The target is a thioredoxin fold domain-containing protein from Spirulina, and the sequence used here may be just one domain of it.

Target sequence: MMLQLQKWGCAIGLILSCWLLTLQTAQASSLAGLATLRSLAREAIPYTEALANGKPTVIEFYADWCTTCQGLAKTMQAIEQDYGDRVNFVMLNIDEPQWAPQIAANQVTGVPQLTFLDRQHQVQRQVVGAVPQAILAQMMVQLEDS

The binder is a helical miniprotein of 91 residues.

Starting sequence: DEEEEEDELSEQKFEMIYAYIKYLKAYQSVDEDDEKKREAFFKHLKIKLKMIARANFSKAEKKFFFKKVEEVLGDDDDSKDLLKLVKKLLQ

Modelled complex:
């Protein structure tokens, strides 16, 4: 008598709540992703300044229309909060013509593309596409040790 | 029926097309005497075109893109070569 009806009622309520939450988070995620991407770009250190200050550098090549870039933005924000004092975070929009030389020099074939430069501006790693946060954190540790 | 134009032309695809066209116009404004810059721009135009070719554009989106490219390109040899490449990759 104890448990069956209450358990079924709770399960149905939780399932409906999950569906509503997934719908809300999908919409918020889409808008938040682009907003975060643009915020990261506005706050990024200028390219020439990054090459002058003696820190290692992560360059993200991106575009506003790039949904993978938008999805990565929260991860990059978290990484920047942890490493921003020790590593330059530079963002280069591939749709801006001024970066054509850097796009060619870095062999950009898709977005997002991350290029990891050591303190001597030597390329330590290049990655195309989304990167899980745990893997990206490992790459940051390796960059600091290089 | 499969050839009917879809009214679902993606906003993302329109943004990709207009970004490409903006870049193409910037390339056309590069000083002809700056060979390194022109070569870098042209190489990048081909890279961006390959990104478009891999993005699963619908038939309608391909037609729209091709039209926009034609409207911007001139009659010079480089423009003709780029147009051929666009046709080949987006066929």
């Amino acid at each position: 008598m104890m448990l069956q009806l209450q358990k079924w009622g709770c399960a149905i309520g939780l399932i409906l709540s999950c569906w509503l939450l997934t719908l809300q988070t999908a919409q918020a995620s889409s808008l938040a992703g682009l907003a975060t991407l643009r915020s990261l770009a506005r706050e990024a250190i200028p390219y020439t300044e990054a090459l002058a200050n003696g820190k290692p550098t992560v360059i993200e090549f991106y575009a506003d229309w790039c949904t993978t870039c938008q999805g990565l933005a929260k991860t990059m924000q978290a990484i920047e909060q942890d490493y921003g004092d020790r590593v330059n975070f530079v963002m280069l929009n591939i749709d801006e013509p001024q970066w054509a030389p850097q796009i060619a020099a870095n062999q950009v074939t898709g977005v997002p593309q991350l290029t990891f430069l050591d303190r001597q501006h030597q390329v330590q790693r290049q990655v195309v596409g989304a990167v899980p946060q745990a893997i990206l954190a490992q790459m940051m540790v390796q960059l600091e040790d290089s | 029926d499969e050839e009917e134009e879809e009214d679902e032309l993606s906003e993302q695809k329109f943004e990709m097309i207009y970004a490409y066209i903006k870049y193409l116009k910037a390339y056309q404004s590069v000083d002809e005497d700056d060979e390194k810059k022109r070569e870098a721009f042209f190489k990048h135009l081909k890279i961006k075109l390959k990104m478009i070719a891999r993005a699963n554009f619908s038939k309608a989106e391909k037609k729209f893109f091709f039209k926009k490219v034609e409207e911007v390109l001139g009659d010079d040899d480089d423009s003709k070569d780029l147009l051929k490449l666009v046709k080949k990759l987006l066929q």

The site runs from the target's W65, across a loop carrying I94, D95, E96 and P97, along a helix with A100, P101, I103 and A104, to another loop that includes V108, T109 and G110. The binder meets it with helices 2 and 3. All structures and effects on binding described here are computed, with no laboratory measurement behind them.

Each trial edits the binder and is compared with the reference, the best design so far, which at first is the starting sequence.

Would A40E hurt the binder's grip on the target? The binder's A40, on helix 3, only grazes the target's A104. No, predicted binding holds about steady. The glutamate lies against the target's P101 and A104, but this extra contact brings no clear benefit, perhaps because it pairs a charged group with nonpolar neighbours. The reference keeps alanine.

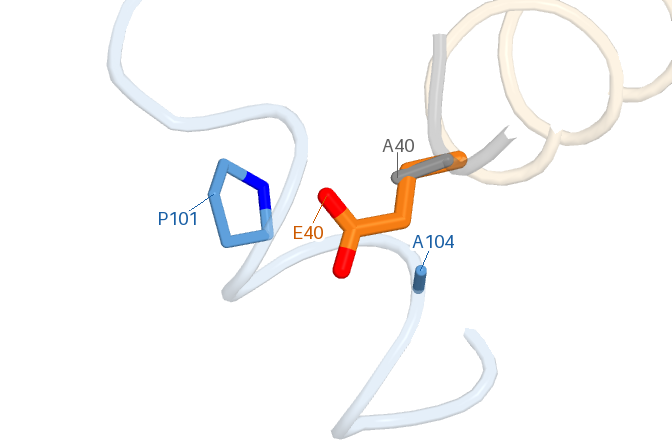
A40E beside the target's P101 and A104, with the old side chain in gray, the new one in orange and target residues in blue. These views use one predicted model apiece and draw its polar contacts as dashes; the text goes by what most predictions agree on, which may be fewer bonds.

Gain, loss or no change from H44E? The binder's H44, on helix 3, rests against the target's I94 and I103. A predicted loss. The variant has no reliable placement on the target, so its contacts cannot be read. A negative charge is probably a poor match for these hydrophobic isoleucines, especially with the target's acidic D95 nearby. The edit is dropped.

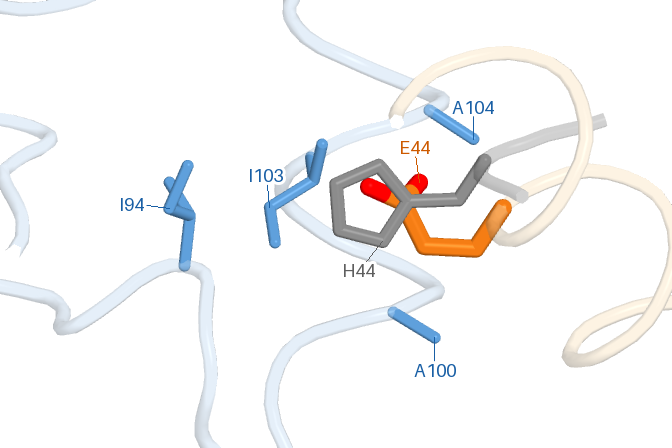
H44E with the target's I94, A100, I103 and A104.

If we make M51L, do we lose affinity? The binder's M51, further along helix 3, sits against the target's I94 and G110. Yes, predicted affinity falls, and the complex becomes uncertain. Both side chains are hydrophobic, so shape is the likely issue: slender, flexible methionine may fit where branched leucine cannot. Methionine stays.

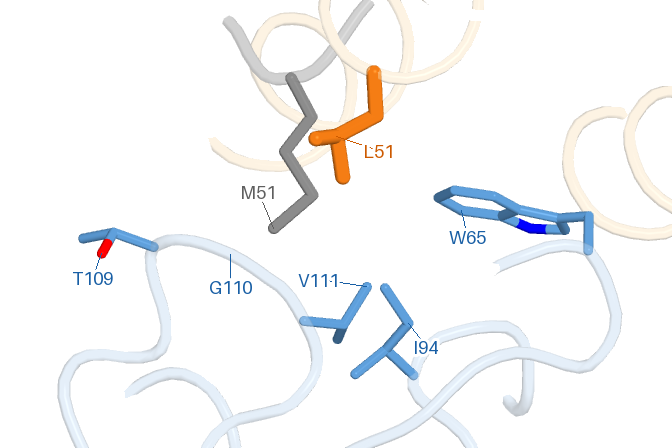
M51L with the target's W65, I94, T109, G110 and V111.

Would A19S loosen the binder's hold? The binder's A19, on helix 2, touches the target's D95. Yes, it is expected to weaken binding, and no dependable binding arrangement emerges. Serine favors helices less than alanine does, and its hydroxyl may be left without a good partner here. It is not adopted.

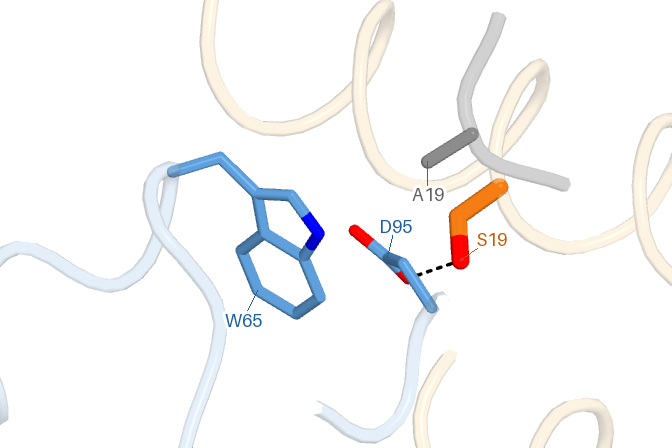
A19S near the target's W65 and D95.

Gain, loss or no change from A26L? The binder's A26, on helix 2, lies against the ring of the target's P97. A loss in predicted binding, with the binder's position left in doubt. Leucine could suit proline chemically, but the space may hold little more than a methyl group. The reference keeps A26.

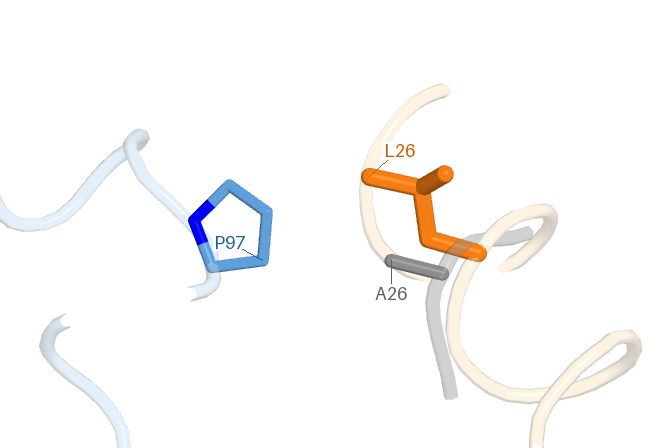
A26L next to the target's P97.

If we make A19Y, do we lose affinity? This again replaces the binder's alanine that touches the target's D95. No, computed affinity is about the same. Tyrosine also rests on D95, so the position has room for a large ring. Alongside A19S, this suggests that nonpolar contact matters more here than size. With no clear gain, alanine remains.

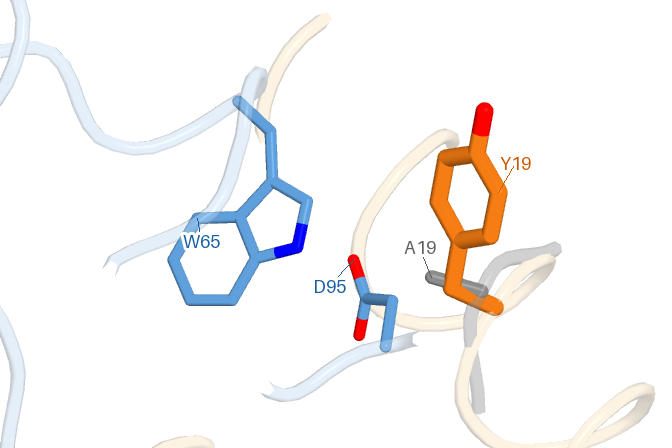
A19Y near the target's W65 and D95.

Would Q12F hurt the binder's grip? The binder's Q12, on helix 2, hydrogen-bonds to the backbone of the target's W65. Yes, binding is predicted to weaken, and the variant cannot be placed with confidence. An aromatic ring can pair well with tryptophan, but phenylalanine cannot make that hydrogen bond, which probably helps position the helix. Glutamine stays.

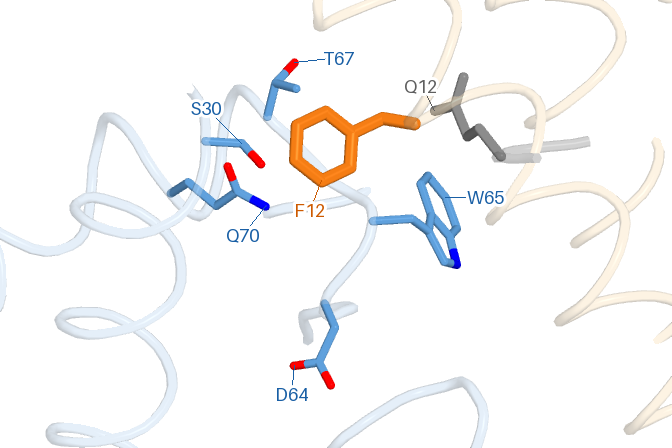
Q12F with the target's S30, D64, W65, T67 and Q70.

Gain, loss or no change from Y23S? The binder's Y23, on helix 2, presses against the target's P97. A large predicted gain. Serine only brushes the target's D95 and P97, but the contacts around it change. The binder's K22 now reaches P97, its K43 meets A104, and its H44 meets A100. Meanwhile its H44 stops packing against I94, and its I47 leaves T109. The bulky tyrosine may have been keeping the helices from settling onto the target. Y23S enters the reference.

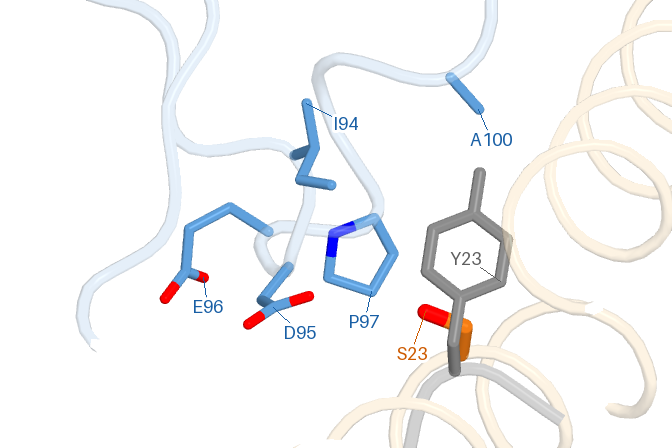
Y23S with the target's I94, D95, E96, P97 and A100.

If we make E15G, do we lose affinity? The binder's E15, on helix 2, makes only glancing contact with the target's W65. Yes, predicted affinity falls sharply. Glycine also just skims W65, but the binder's K22 loses its contact with P97 and its K43 loses A104. The local contacts explain little, and glycine's flexibility may instead unsettle the helix. E15 is kept.

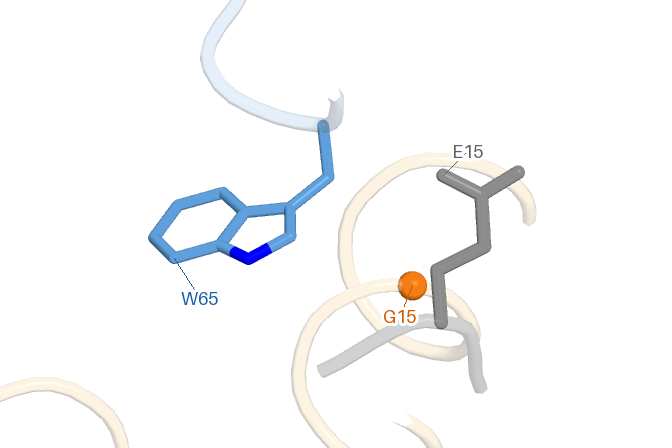
E15G beside the target's W65.

Would M16Y loosen the binder's hold? The binder's M16, on helix 2, leans on the target's W65. Yes, modelled binding is much weaker, and there is no trustworthy complex to inspect. Methionine can mould itself to the tryptophan's surface, whereas a rigid, wider tyrosine may crowd it. The edit is discarded.

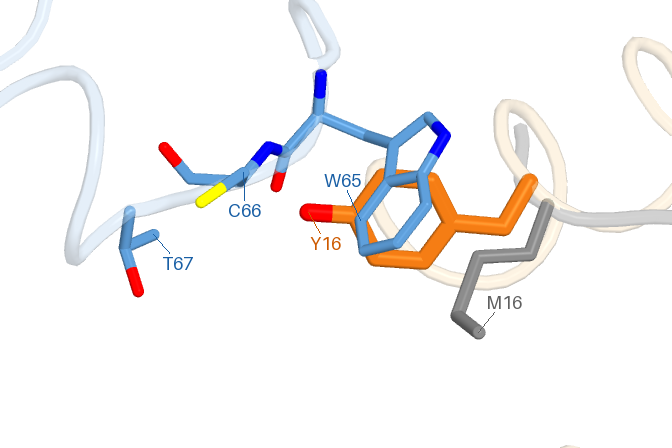
M16Y, with the variant laid onto the earlier design's pose, near the target's W65, C66 and T67.

Gain, loss or no change from F41Y? In the current reference, the binder's F41, on helix 3, covers the target's A100 and P101. A predicted gain. Tyrosine keeps that packing, extends it to the target's P97 and hydrogen-bonds to the P97 backbone. The added hydroxyl seems to find a partner without giving up the ring's fit. F41Y joins Y23S in the reference.

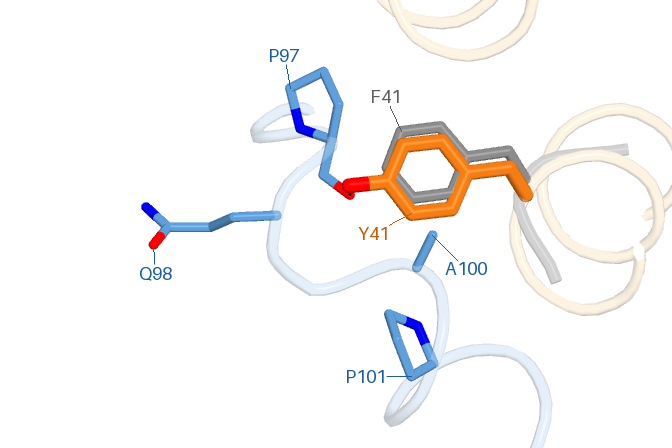
F41Y with the target's P97, Q98, A100 and P101.

If we make Q12E, do we lose affinity? The binder's Q12 now both touches the target's W65 and hydrogen-bonds to its backbone. Yes, affinity is expected to fall. Glutamate preserves the packing but loses the bond. It has nearly the same shape as glutamine but lacks the amide donor, so this result and Q12F both point to that donor as the useful feature. Q12 is retained.

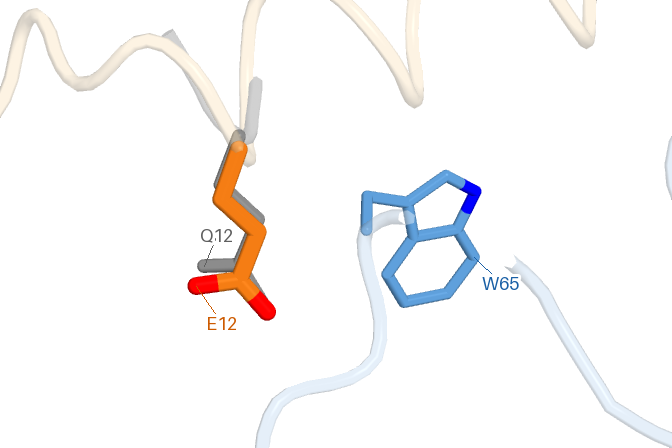
Q12E beside the target's W65.

Would K48H hurt the binder's grip? The binder's K48, on helix 3, forms a salt bridge with the target's D95. Yes, predicted binding weakens greatly. The salt bridge goes, although histidine hydrogen-bonds to the target's I94 backbone and touches I94 and D95, and the binder's M51 gains contact with W65. These additions evidently do not compensate. A shorter, mostly neutral ring may suit this acidic loop less well than a flexible, positive lysine. K48 stays.

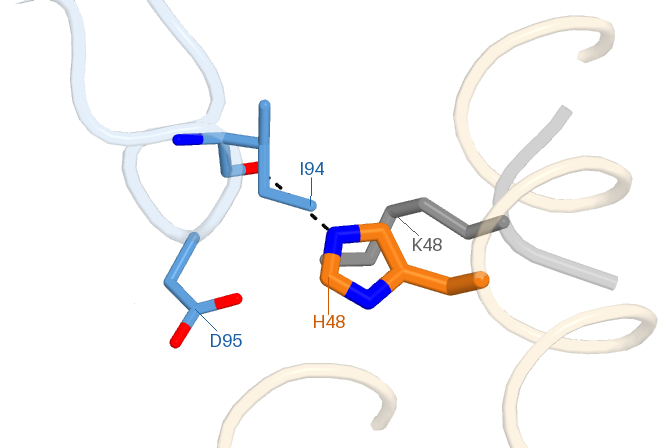
K48H with the target's I94 and D95.

Gain, loss or no change from H44S? The binder's H44 now hydrogen-bonds to the target's I94 backbone and lies against A100 and I103. A gain in predicted binding. Serine keeps the contacts with A100 and I103 but gives up the hydrogen bond. The binder's M51 reaches the target's V108, while its K48 loses the salt bridge to D95, so that bridge alone may not explain the K48H result. A small, neutral residue may let helix 3 seat better, without the charge that H44E brought. H44S is carried into the reference.

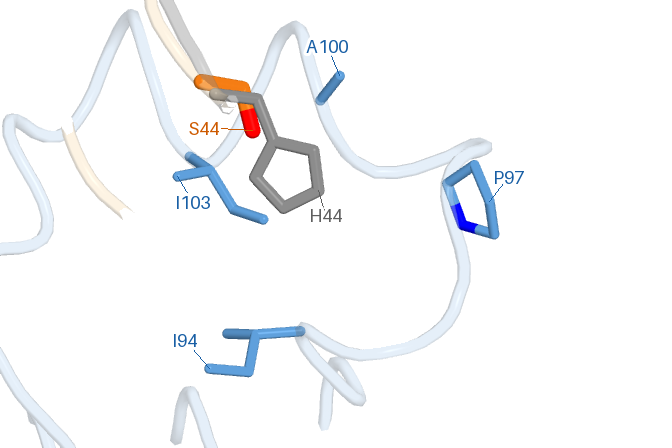
H44S with the target's I94, P97, A100 and I103.

If we make S23T, do we lose affinity? The binder's S23 only just reaches the target's P97. Yes, computed affinity drops steeply. Threonine touches P97 just as lightly, and the binder's K22 even gains a hydrogen bond to the target's D95 backbone, so the contacts do not account for the drop. Branching close to the backbone may strain the helix or crowd a tight spot. Serine remains.

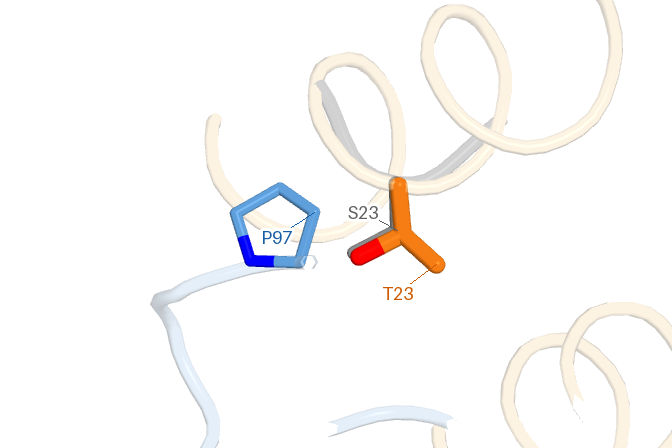
S23T next to the target's P97.

Would A40G loosen the binder's hold? In this reference, the binder's A40 rests on the target's P101. Yes, binding is predicted to be far weaker. The binder shifts on the target, leaving glycine barely in reach of A100, I103 and A104. The binder's A19 trades D95 for W65, its E39 meets A104, and its S44 hydrogen-bonds to the I94 backbone, while its E15 loses W65 and its K22 loses P97. Since glutamate was tolerated earlier, the position probably needs some side chain to steady the helix and lean on P101. Alanine is kept.

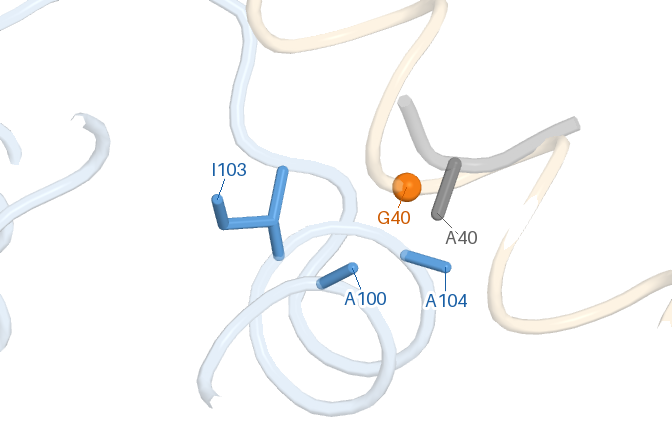
A40G, with the old binder laid onto the new pose, near the target's A100, I103 and A104.

Gain, loss or no change from K22M? The binder's K22, on helix 2, forms a salt bridge with the target's E96 and lies along P97. A predicted loss. Methionine makes no salt bridge and only grazes P97. Lysine's charged tip probably holds its hydrocarbon stem against the proline, so both interactions suffer together. The reference is unchanged.

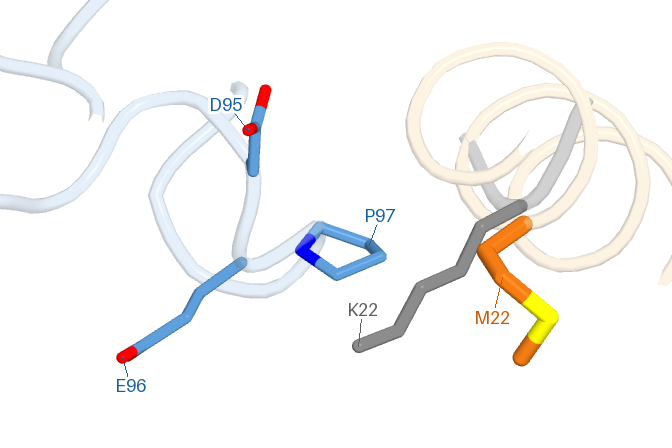
K22M with the target's D95, E96 and P97.

The best design overall is Y23S/F41Y/H44S. Its predicted binding is far better than that of the starting design, and its interface is modelled with confidence.

Final sequence: DEEEEEDELSEQKFEMIYAYIKSLKAYQSVDEDDEKKREAYFKSLKIKLKMIARANFSKAEKKFFFKKVEEVLGDDDDSKDLLKLVKKLLQ

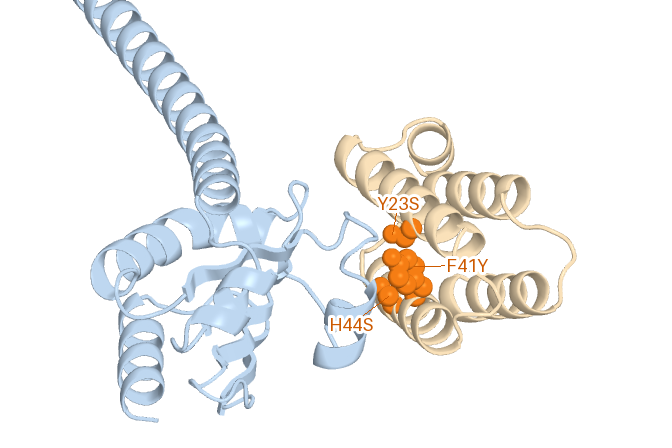
The whole final complex, with the target in pale blue, the binder in pale orange and the side chains that differ from the start as orange spheres.

On helix 2, the predictions favor an amide donor at binder position 12 for the target's W65 backbone, with E15 and a flexible M16 against the tryptophan. Binder position 19 accepts alanine or tyrosine beside the target's D95, and lysine at 22 suits E96 and P97. Close to that proline, small residues fare best: serine at 23 and alanine at 26.

On helix 3, they favor tyrosine at binder position 41, covering the target's P97, A100 and P101 and bonding to the P97 backbone, with alanine at 40 and serine at 44 against the target's helix. Lysine at 48 ends up bonded to the target's I94 backbone, and methionine at 51 spans I94 and V108 to G110. The binder's K43, I47 and R54 also contact the target, though no trial tests them.

The predictions argue against glycine at binder positions 15 and 40, glutamate at 12 and 44, aromatic rings at 12 and 16, serine at 19, and extra bulk at 23 and 26. They also disfavor methionine at 22, histidine at 48 and leucine at 51. Overall, they favor stable helices that fit the target closely, with a few well-placed polar groups, over simply adding contacts.